The target is a bacterial L-threonylcarbamoyladenylate synthase, an enzyme involved in tRNA modification. The binder, an antibody Fv, sits across two helices and a neighbouring strand. Nothing here is measured: all structures and effects on binding are model predictions.

Target sequence: MLGDAPDPAALAEAAAVLRAGGLVAFPTETVYGLGADATNPKAVERLNQVKGRPPEKPYSLHLHQAEQMRPYVSSVPAAAATLIERFWPGPLTVVLPGKDGKTVGFRLPDHPVARAFLKACGVPVAAPSANRSGSPPPTDAQEVLAALDGAVDCLLDGGPTRFGRESTVVEVVGGRVEIRREGAISKDAILQAIG

Starting binder: VH: QVQLVQSGAEVKKPGASVKVSCKASGYNLTNDLIHWVRQAPGQGLEWMGRISPNSGTTKYAPRLQDRVTMTRDTSTSTVYMELSSLRSEDTAVYYCASAISRPQYWGQGTTVTVSS VL: DVVMTQSPLSLPVTLGQPASISCKSSQSLLLSDDLNSLNWFQQRPGQSPRRLIYQGSKRSPGVPDRFSGSGSGTDFTLKISRVEAEDVGVYYCLQKAEFPYLFGQGTRLEIK

Backbone model:
Amino acid sequence: MLGDAPDPAALAEAAAVLRAGGLVAFPTETVYGLGADATNPKAVERLNQVKGRPPEKPYSLHLHQAEQMRPYVSSVPAAAATLIERFWPGPLTVVLPGKDGKTVGFRLPDHPVARAFLKACGVPVAAPSANRSGSPPPTDAQEVLAALDGAVDCLLDGGPTRFGRESTVVEVVGGRVEIRREGAISKDAILQAIG
Amino acid sequence: QVQLVQSGAEVKKPGASVKVSCKASGYNLTNDLIHWVRQAPGQGLEWMGRISPNSGTTKYAPRLQDRVTMTRDTSTSTVYMELSSLRSEDTAVYYCASAISRPQYWGQGTTVTVSS
Amino acid sequence: DVVMTQSPLSLPVTLGQPASISCKSSQSLLLSDDLNSLNWFQQRPGQSPRRLIYQGSKRSPGVPDRFSGSGSGTDFTLKISRVEAEDVGVYYCLQKAEFPYLFGQGTRLEIK
């Protein structure tokens, strides 16, 4: 598996695994994520089975650049644009109205391994925390392996995560802002940015 | 003490460009967004756009988007606003302002005069 | 575009008396419970603008408590409980609910 520094060959291998429908664990600045190709329904179904989550519970799409949201959203409200401009790359997940009437979550993480991996994948990556549902989110590669024992096809080891808390989740729908989870970014910081 | 200090007054001919700087001291620009706002003589305030000094990401007012460019240099804690293809109606005082901080900080303003 | 309409455009006031400025938007500025994307600014003669009120009703640090903002949705009011000589200037509202951000036309406050 990979060390702290992004190795181009190891990143290319992990990206190839993801594009083939495999599951790849990777670090972010918050917690390790377990990634699947968001455009591959079978890969997402396998991710649901590994996580033990209901299939209707959505995952956020992890991006290497904000422009990757465009095919998936009907619009970006001003409050969401402000939050994205202030906090991305970073530990913010923004939930927006999708083109099919369902909401879609997005994140652009601030971690060199995650950013290089997501760029190499070239597709949005659905990525919940790399643990089974109900367990603490993992903050190093050893915790990922202990939690997911043989369930991942590839692990990118970027060392311990910086924050040790999940991202903050903000929903912006119908011109309204709702903080669905207070994570590494405080509620006050979110409200200060949009007020 | 926090300050946003803008570059000095400019006189330009129609068709030229102007680049106004806004330098922060005592304040970390990378934790904020910076607005640009202008005010023609005797007129109200017009929002021109904003920039993230951290990422360089911009959002422009549609009226100006074909002529305005905002950039930054984080090493000098400076943001820039460049307006091209200047017209007489671009004569105004140009301000930078912090978007998120409390209190909000404003530059002193830069007068740009466009005349033949 | 969200249209912002201020009234009155000119407001002569006797020193020590209250003043009230209205700002109406063409659509709701409410973002969440008790948070409206509406700011109020003061510009004294010859000076840069200064933010007085953010989020519809919150006073910026250093702003005297004689200034208050109220209202929600589409109708907003800036009040000065007792006008002082240094309050002379132009007052603007600004909506931040939708791009482009737009100011009201301004209200010129003068001492009679």
């Amino acid at each position: 598996m990979l060390g702290d520094a992004p190795d181009p060959a190891a990143l290319a291998e992990a990206a190839a695994v993801l594009r083939a429908g495999g599951l790849v664990a990777f670090p972010t600045e918050t917690v390790y994520g377990l990634g699947a190709d968001a455009t591959n329904p079978k890969a997402v179904e396998r991710l649901n089975q590994v996580k033990g989550r209901p299939p209707e519970k959505p995952y956020s799409l992890h991006l290497h650049q904000a422009e990757q949201m465009r095919p998936y959203v009907s619009s970006v409200p001003a409050a969401a644009a402000t939050l994205i401009e202030r906090f991305w790359p970073g530990p913010l997940t923004v939930v927006l109205p999708g083109k099919d009437g369902k909401t879609v979550g997005f994140r652009l993480p601030d971690h060199p391994v995650a950013r290089a991996f997501l760029k190499a994948c070239g597709v949005p990556v659905a990525a919940p925390s790399a643990n089974r549902s109900g367990s603490p989110p993992p903050t190093d590669a050893q915790e990922v392996l202990a939690a997911l024992d043989g369930a991942v096809d590839c692990l990118l080891d970027g060392g311990p995560t910086r924050f040790g808390r999940e991202s903050t989740v903000v929903e912006v729908v119908g011109g309204r802002v709702e903080i669905r989870r207070e994570g590494a970014i405080s509620k006050d910081a979110i409200l200060q940015a949009i007020g | 003490q926090v300050q946003l200090v803008q570059s000095g007054a400019e006189v330009k001919k129609p068709g030229a460009s102007v680049k106004v700087s806004c330098k922060a001291s005592g304040y970390n620009l990378t934790n904020d967004l910076i607005h640009w706002v202008r005010q023609a003589p005797g007129q109200g305030l017009e929002w021109m756009g904003r920039i993230s000094p951290n990422s360089g990401t911009t959002k422009y007012a549609p009226r100006l988007q074909d002529r305005v460019t905002m950039t930054r240099d984080t090493s000098t804690s400076t943001v820039y606003m460049e307006l091209s293809s200047l017209r007489s109606e671009d004569t105004a005082v140009y301000y930078c302002a912090s978007a998120i901080s409390r209190p909000q900080y404003w530059g002193q303003g830069t007068t740009v005069t466009v005349s033949s | 575009d969200v249209v912002m309409t201020q009234s009155p455009l000119s407001l002569p006031v006797t020193l020590g008396q209250p003043a009230s400025i209205s700002c109406k938007s063409s659509q709701s500025l409410l973002l969440s419970d008790d948070l409206n994307s509406l700011n109020w600014f003061q510009q004294r003669p010859g000076q840069s603008p200064r933010r007085l009120i953010y989020q519809g009703s919150k006073r910026s640090p250093g702003v005297p408590d004689r200034f208050s903002g109220s209202g929600s949705g589409t109708d907003f009011t800036l009040k000065i409980s007792r006008v002082e000589a240094e309050d002379v200037g132009v007052y603007y509202c600004l909506q931040k609910a939708e791009f482009p951000y737009l100011f009201g036309q301004g209200t010129r406050l003068e001492i009679k």

H: and L: mark heavy- and light-chain residues, and unprefixed residues belong to the target. Numbering is sequential along each chain. Each round is compared with the parent sequence, meaning the best design so far.

## Round 1

H:S101H is predicted to bind better than the starting design. Serine and histidine both just graze Q192 from this CDR-H3 position, so the contacts don't explain the gain. The variant becomes the parent sequence.

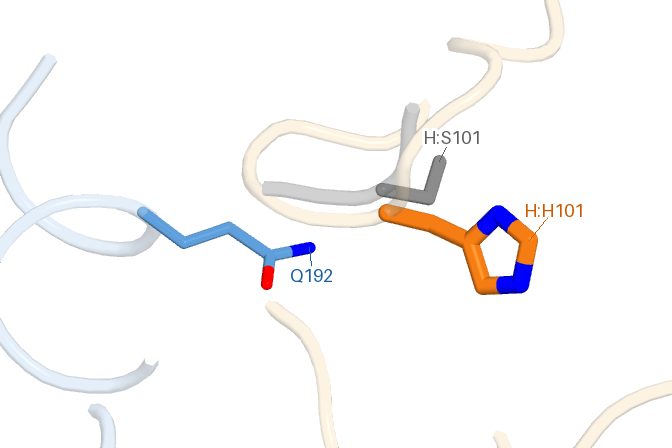
H:S101H near Q192, with the old side chain in gray, the new one in orange and target residues in blue. Dashes in these pictures mark polar contacts in a single prediction; only those that persist from model to model count as bonds in the text.

## Round 2

Introducing H:L33N/H:R50L/L:E98I is expected to lower binding sharply, and the model cannot place the variant reliably. In the parent sequence, H:L33 in CDR-H1 rests against E85, while H:R50 in CDR-H2 forms a salt bridge with E85 and hydrogen-bonds to T82. Leucine can make neither bond, which is a plausible cause, although the swaps aren't separated. L:E98 only brushes A78. All three are dropped.

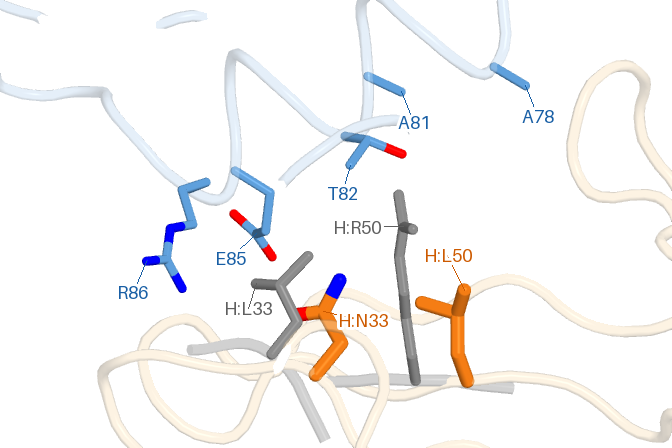
H:L33N and H:R50L beside T82, E85 and R86.

## Round 3

When H:N54I/L:L31Y/L:Y54R goes into the parent sequence, predicted binding improves. In CDR-L1, L:Y31 keeps leucine's backbone pairing with V177 but loses its hydrogen bond to R176. The larger ring lies against V177, L191, I194 and G195, and the residue hydrogen-bonds to the L191 and G195 backbones.

H:I54 gives up slight contact with W88 and P89, and the framework residue L:R54 stays peripheral. Elsewhere, L:Q55 gains a backbone bond to G195 and H:I100 stops packing against Q192. Tyrosine makes the most visible change, but the gain belongs to the set, which is carried forward.

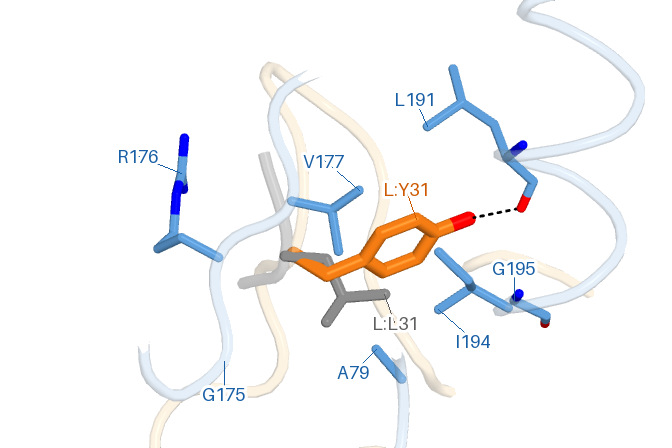
L:L31Y among R176, V177, L191, I194 and G195.

## Round 4

For H:I54N/H:R102L/L:Y31L, computed affinity decreases and the binder docks differently. H:R102 in CDR-H3 had hydrogen-bonded to Q192, which a leucine side chain cannot do. In the new pose H:L102 meets P89, L:L31 meets F87, and H:N54 skims S75 to P77. With the whole interface shifted, no single swap can be blamed, and none is kept.

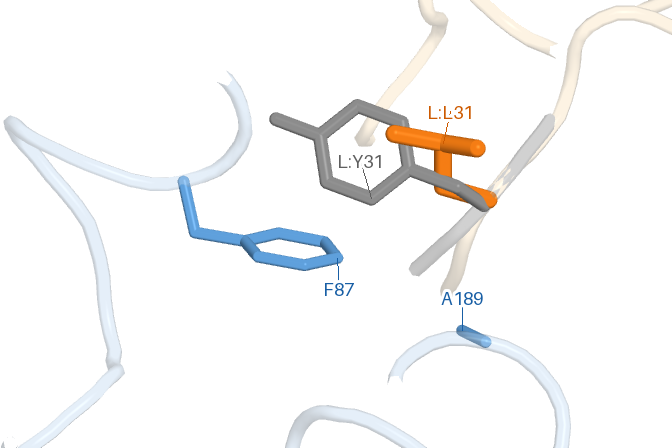
L:Y31L with F87 and A189, the earlier binder overlaid on the variant.

## Round 5

If H:N31K/H:I54R/L:R54D is tested, the model expects it to come out ahead. Where isoleucine had no stable contact, H:R54 reaches from CDR-H2 to lie against P89, hydrogen-bond to its backbone and form a salt bridge with D110. A long, positive side chain suits this acidic loop and may well drive the gain, though it isn't tested alone.

H:K31 keeps the backbone bond to R86, and L:D54 only grazes G195. The hydrogen bonds from H:R102 to Q192 and from L:Y31 to G195 disappear. This is the new parent sequence.

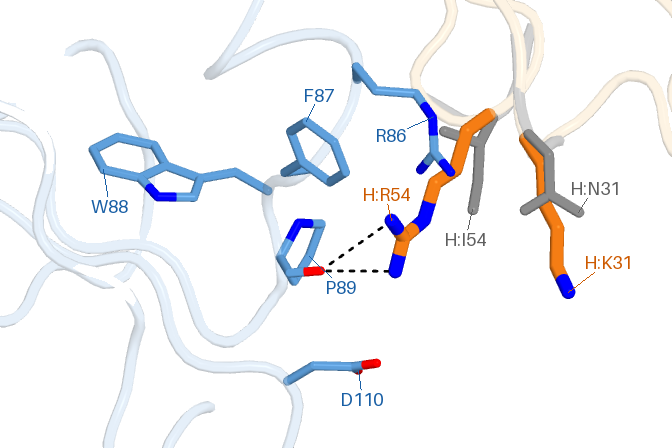
H:I54R and H:N31K near R86, P89 and D110.

## Round 6

Against that parent sequence, H:R54N/L:Y31L/L:K96N is predicted to be far worse, with no dependable docking. Asparagine is too short and lacks the charge to replace the H:R54 bridge to D110, and leucine removes the ring beside L191. L:K96 had only light contact with I194 and G195. The lost bridge is a reasonable suspect, but unproven. The set is discarded.

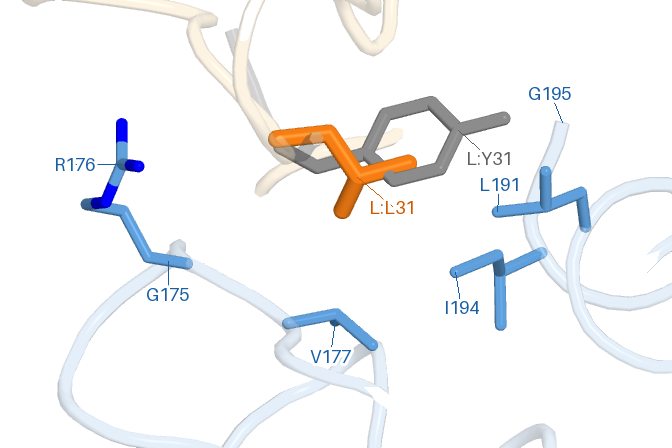
L:Y31L beside V177, L191, I194 and G195.

## Round 7

Introducing L:Y31F/L:N36D/L:Q55F should lower binding, according to the model. L:F31 still pairs with V177 and covers the hydrophobic patch, but has no hydroxyl and loses the bond to L191. In CDR-L2, L:F55 trades glutamine's hydrogen bonds to L191 and G195 for nonpolar contact. L:D36 drifts off G195, and L:N39 loses its bond there.

New contacts elsewhere, including an L:D33 salt bridge to R176, don't compensate. The exposed backbone at this helix end probably prefers polar partners. The parent sequence stays.

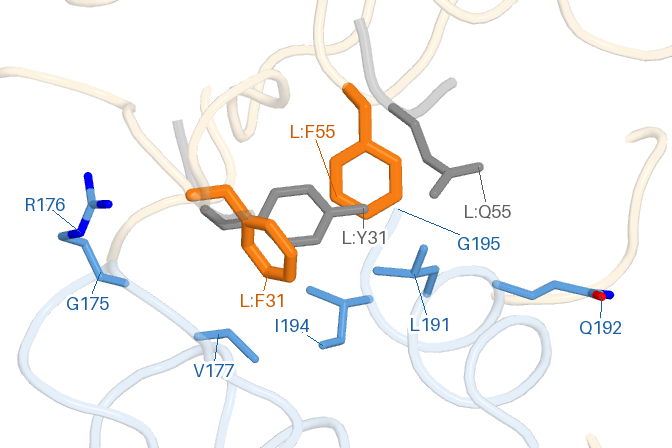
L:Y31F and L:Q55F around V177, L191, I194 and G195.

## Round 8

When H:L33P is introduced alone, modelled binding weakens. Leucine lies against E85, whereas proline hardly reaches it and may also constrain CDR-H1. L:Y31 regains its bond to G195, but that isn't enough, and leucine is retained.

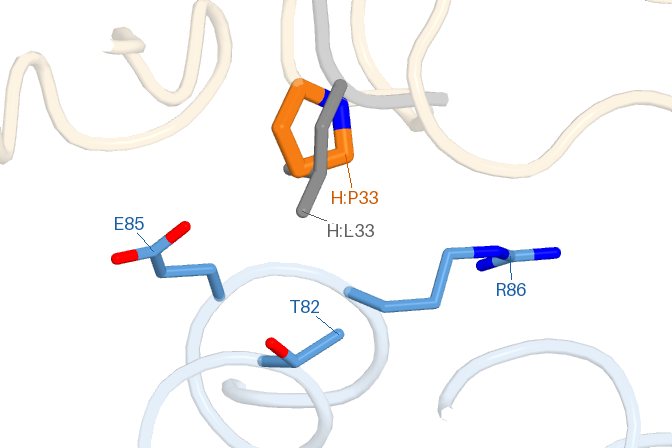
H:L33P next to T82, E85 and R86.

## Round 9

The variant L:L30I/L:N39K/L:A97T has lower predicted affinity than the parent sequence. L:I30 still leans on R176, L:K39 still hydrogen-bonds to the G195 backbone, and L:T97 adds only a faint touch on G175 to the one on A78. Such similar contacts offer no clear explanation. The swaps are left behind.

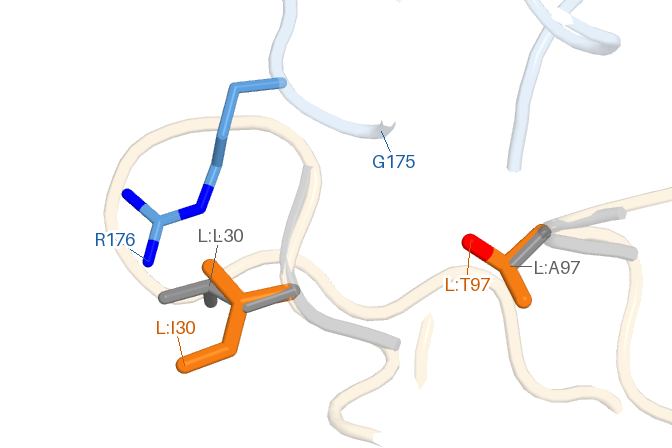
L:L30I and L:A97T near G175 and R176.

## Round 10

If L:S32V is tested, it is predicted to finish far behind. Serine sits in CDR-L1 at the edge of R176, V177 and L191. With valine, the binder adopts another pose, putting this residue against S60 and V95. The branched, nonpolar side chain may fit poorly at the original site or disturb the loop. Serine stays, and evidently a light contact doesn't mean a position is free to vary.

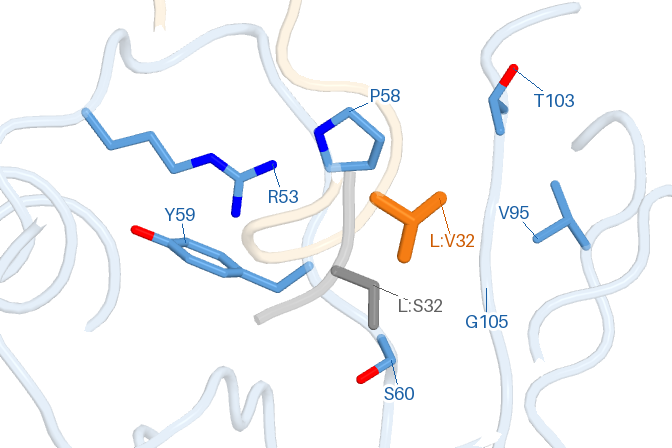
L:S32V with S60 and V95, the earlier binder overlaid on the variant.

## Round 11

H:I100K/L:D54L/L:E98R is computed to be much worse than the parent sequence, and its placement is uncertain. H:I100 in CDR-H3 normally nestles against R86 and A193, with a backbone bond to Q192. Lysine would put a positive charge beside R86, which could be costly. The other two positions only skim G195 and A78, but their swaps can't be cleared. None is adopted.

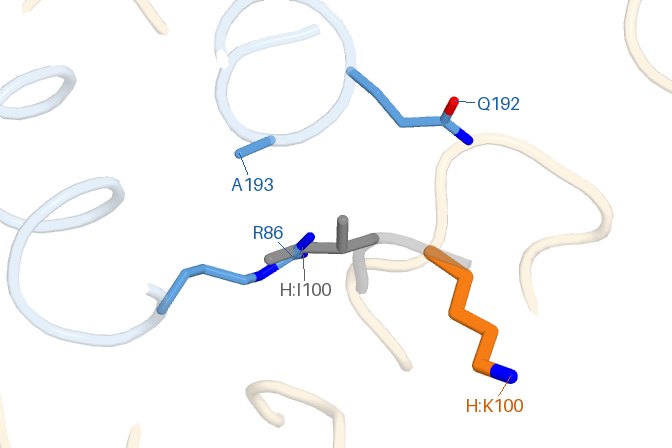
H:I100K beside R86, Q192 and A193.

## Round 12

Introducing H:R102K/L:S37L/L:K96Y is expected to cut binding heavily, again without a trustworthy pose. H:R102 had rested against Q192, and lysine keeps its charge but not its flat guanidinium group. L:S37 and L:K96 both border I194 and G195, so leucine and tyrosine might crowd the helix end. The parent sequence is unchanged.

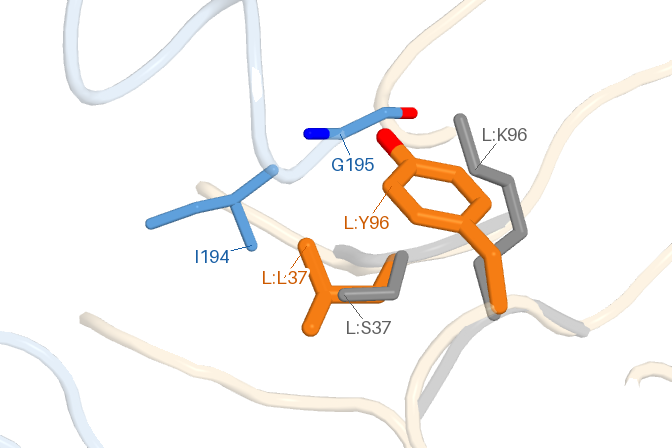
L:S37L and L:K96Y near I194 and G195, with the variant overlaid on the earlier design.

## Round 13

When L:Y31L is introduced by itself, predicted binding is essentially unchanged. Leucine keeps the V177 backbone pairing and the I194 contact, and recovers the backbone bond to R176. The ring's wider contacts go, as does the bond from L:Q55 to L191. In exchange, L:D33 bridges to R176, L:L35 meets I194 and H:I100 packs against Q192.

Tyrosine stays, but appears dispensable. That suggests the losses in rounds 4 and 6 involve the accompanying swaps, and cautions against crediting tyrosine for round 3.

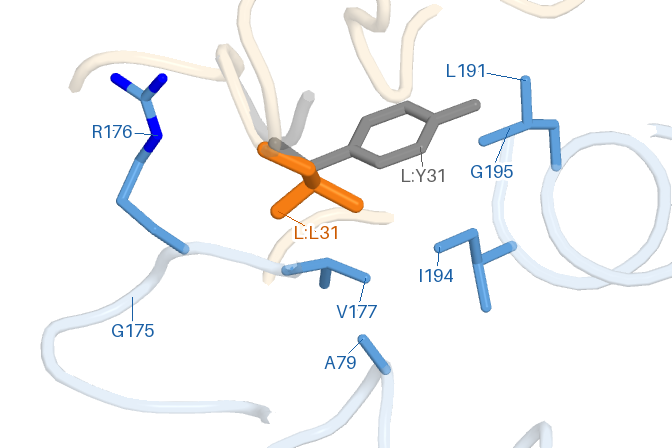
L:Y31L among R176, V177, L191 and I194.

## Round 14

For L:L30R/L:F99Y/L:Y101G, modelled affinity falls steeply. L:R30 replaces leucine's packing against R176 with a nearby like charge. In CDR-L3, L:F99 had covered A78 and A81, but tyrosine only brushes A78, and L:G101 loses a slight contact with T82.

The heavy chain loosens too, at T82, E85 and the Q192 hydrogen bond, despite some new contacts elsewhere. Repulsion and poorer packing could both contribute. The variant is set aside.

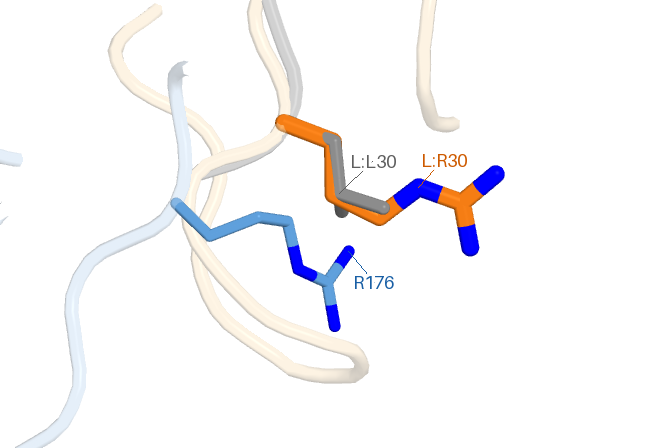
L:L30R next to R176.

## Round 15

If H:R102Q/L:S32V/L:Q55L is tested, the prediction puts it far behind. The pose changes: H:Q102 has no lasting contact, L:L55 leaves L191 and G195 for R181, and L:V32 again lands against S60 and V95. Since L:S32V alone does much the same, it may be sufficient here, so we learn little about the other swaps. The parent sequence stands.

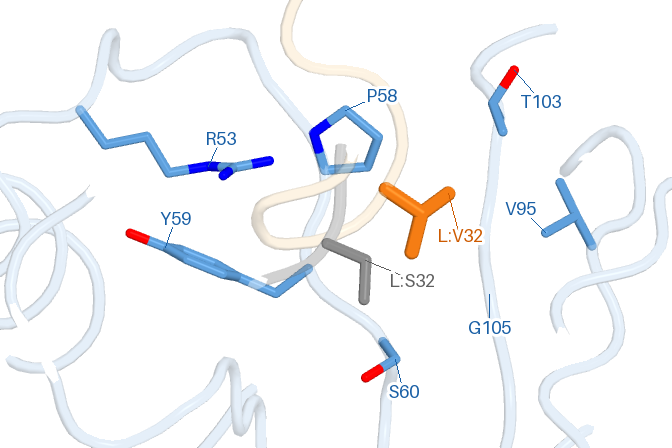
L:S32V with S60 and V95, the earlier binder superimposed on the variant.

## The resulting design

The overall best comes from round 5. It carries H:N31K/H:N54R/H:S101H/L:L31Y/L:Y54D relative to the start and is predicted to bind far better, with a confidently modelled interface.

Final binder: VH: QVQLVQSGAEVKKPGASVKVSCKASGYNLTKDLIHWVRQAPGQGLEWMGRISPRSGTTKYAPRLQDRVTMTRDTSTSTVYMELSSLRSEDTAVYYCASAIHRPQYWGQGTTVTVSS VL: DVVMTQSPLSLPVTLGQPASISCKSSQSLLYSDDLNSLNWFQQRPGQSPRRLIDQGSKRSPGVPDRFSGSGSGTDFTLKISRVEAEDVGVYYCLQKAEFPYLFGQGTRLEIK

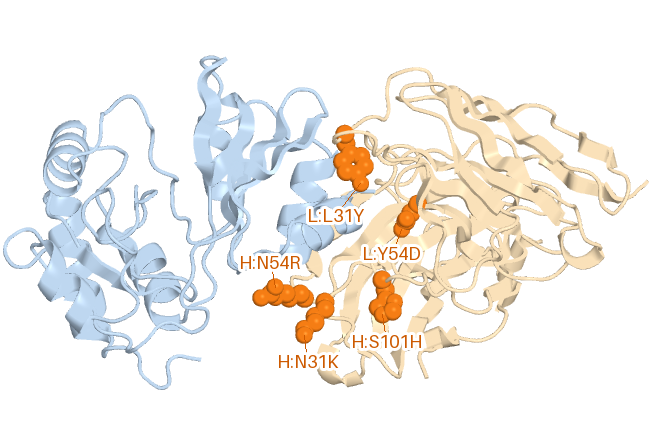
The whole complex, with the target in pale blue, the binder in pale orange and side chains that differ from the start as orange spheres.

## What this target wants

On the heavy chain, the predictions favor arginine at H:50 for T82 and E85, and at H:54 for P89 and D110. They favor aliphatic packing from H:L33 against E85 and from H:I100 against R86 and A193, with H:R102 beside Q192. Histidine beats serine at H:101, for unclear reasons.

On the light chain, they favor backbone pairing with V177 from L:31, where tyrosine and leucine both serve. Nonpolar L:L30 and L:F99 cover R176 and the A78/A81 surface, while polar L:N39 and L:Q55 bond to the backbone at the target's C-terminal end.

The clearest things to avoid are valine at L:32 and proline at H:33, each unfavorable on its own. Evidence from combined swaps, which is less certain, also argues against positive charges beside R86 or R176, extra bulk around I194 and G195, and nonpolar replacements for side chains that make salt bridges or hydrogen bonds.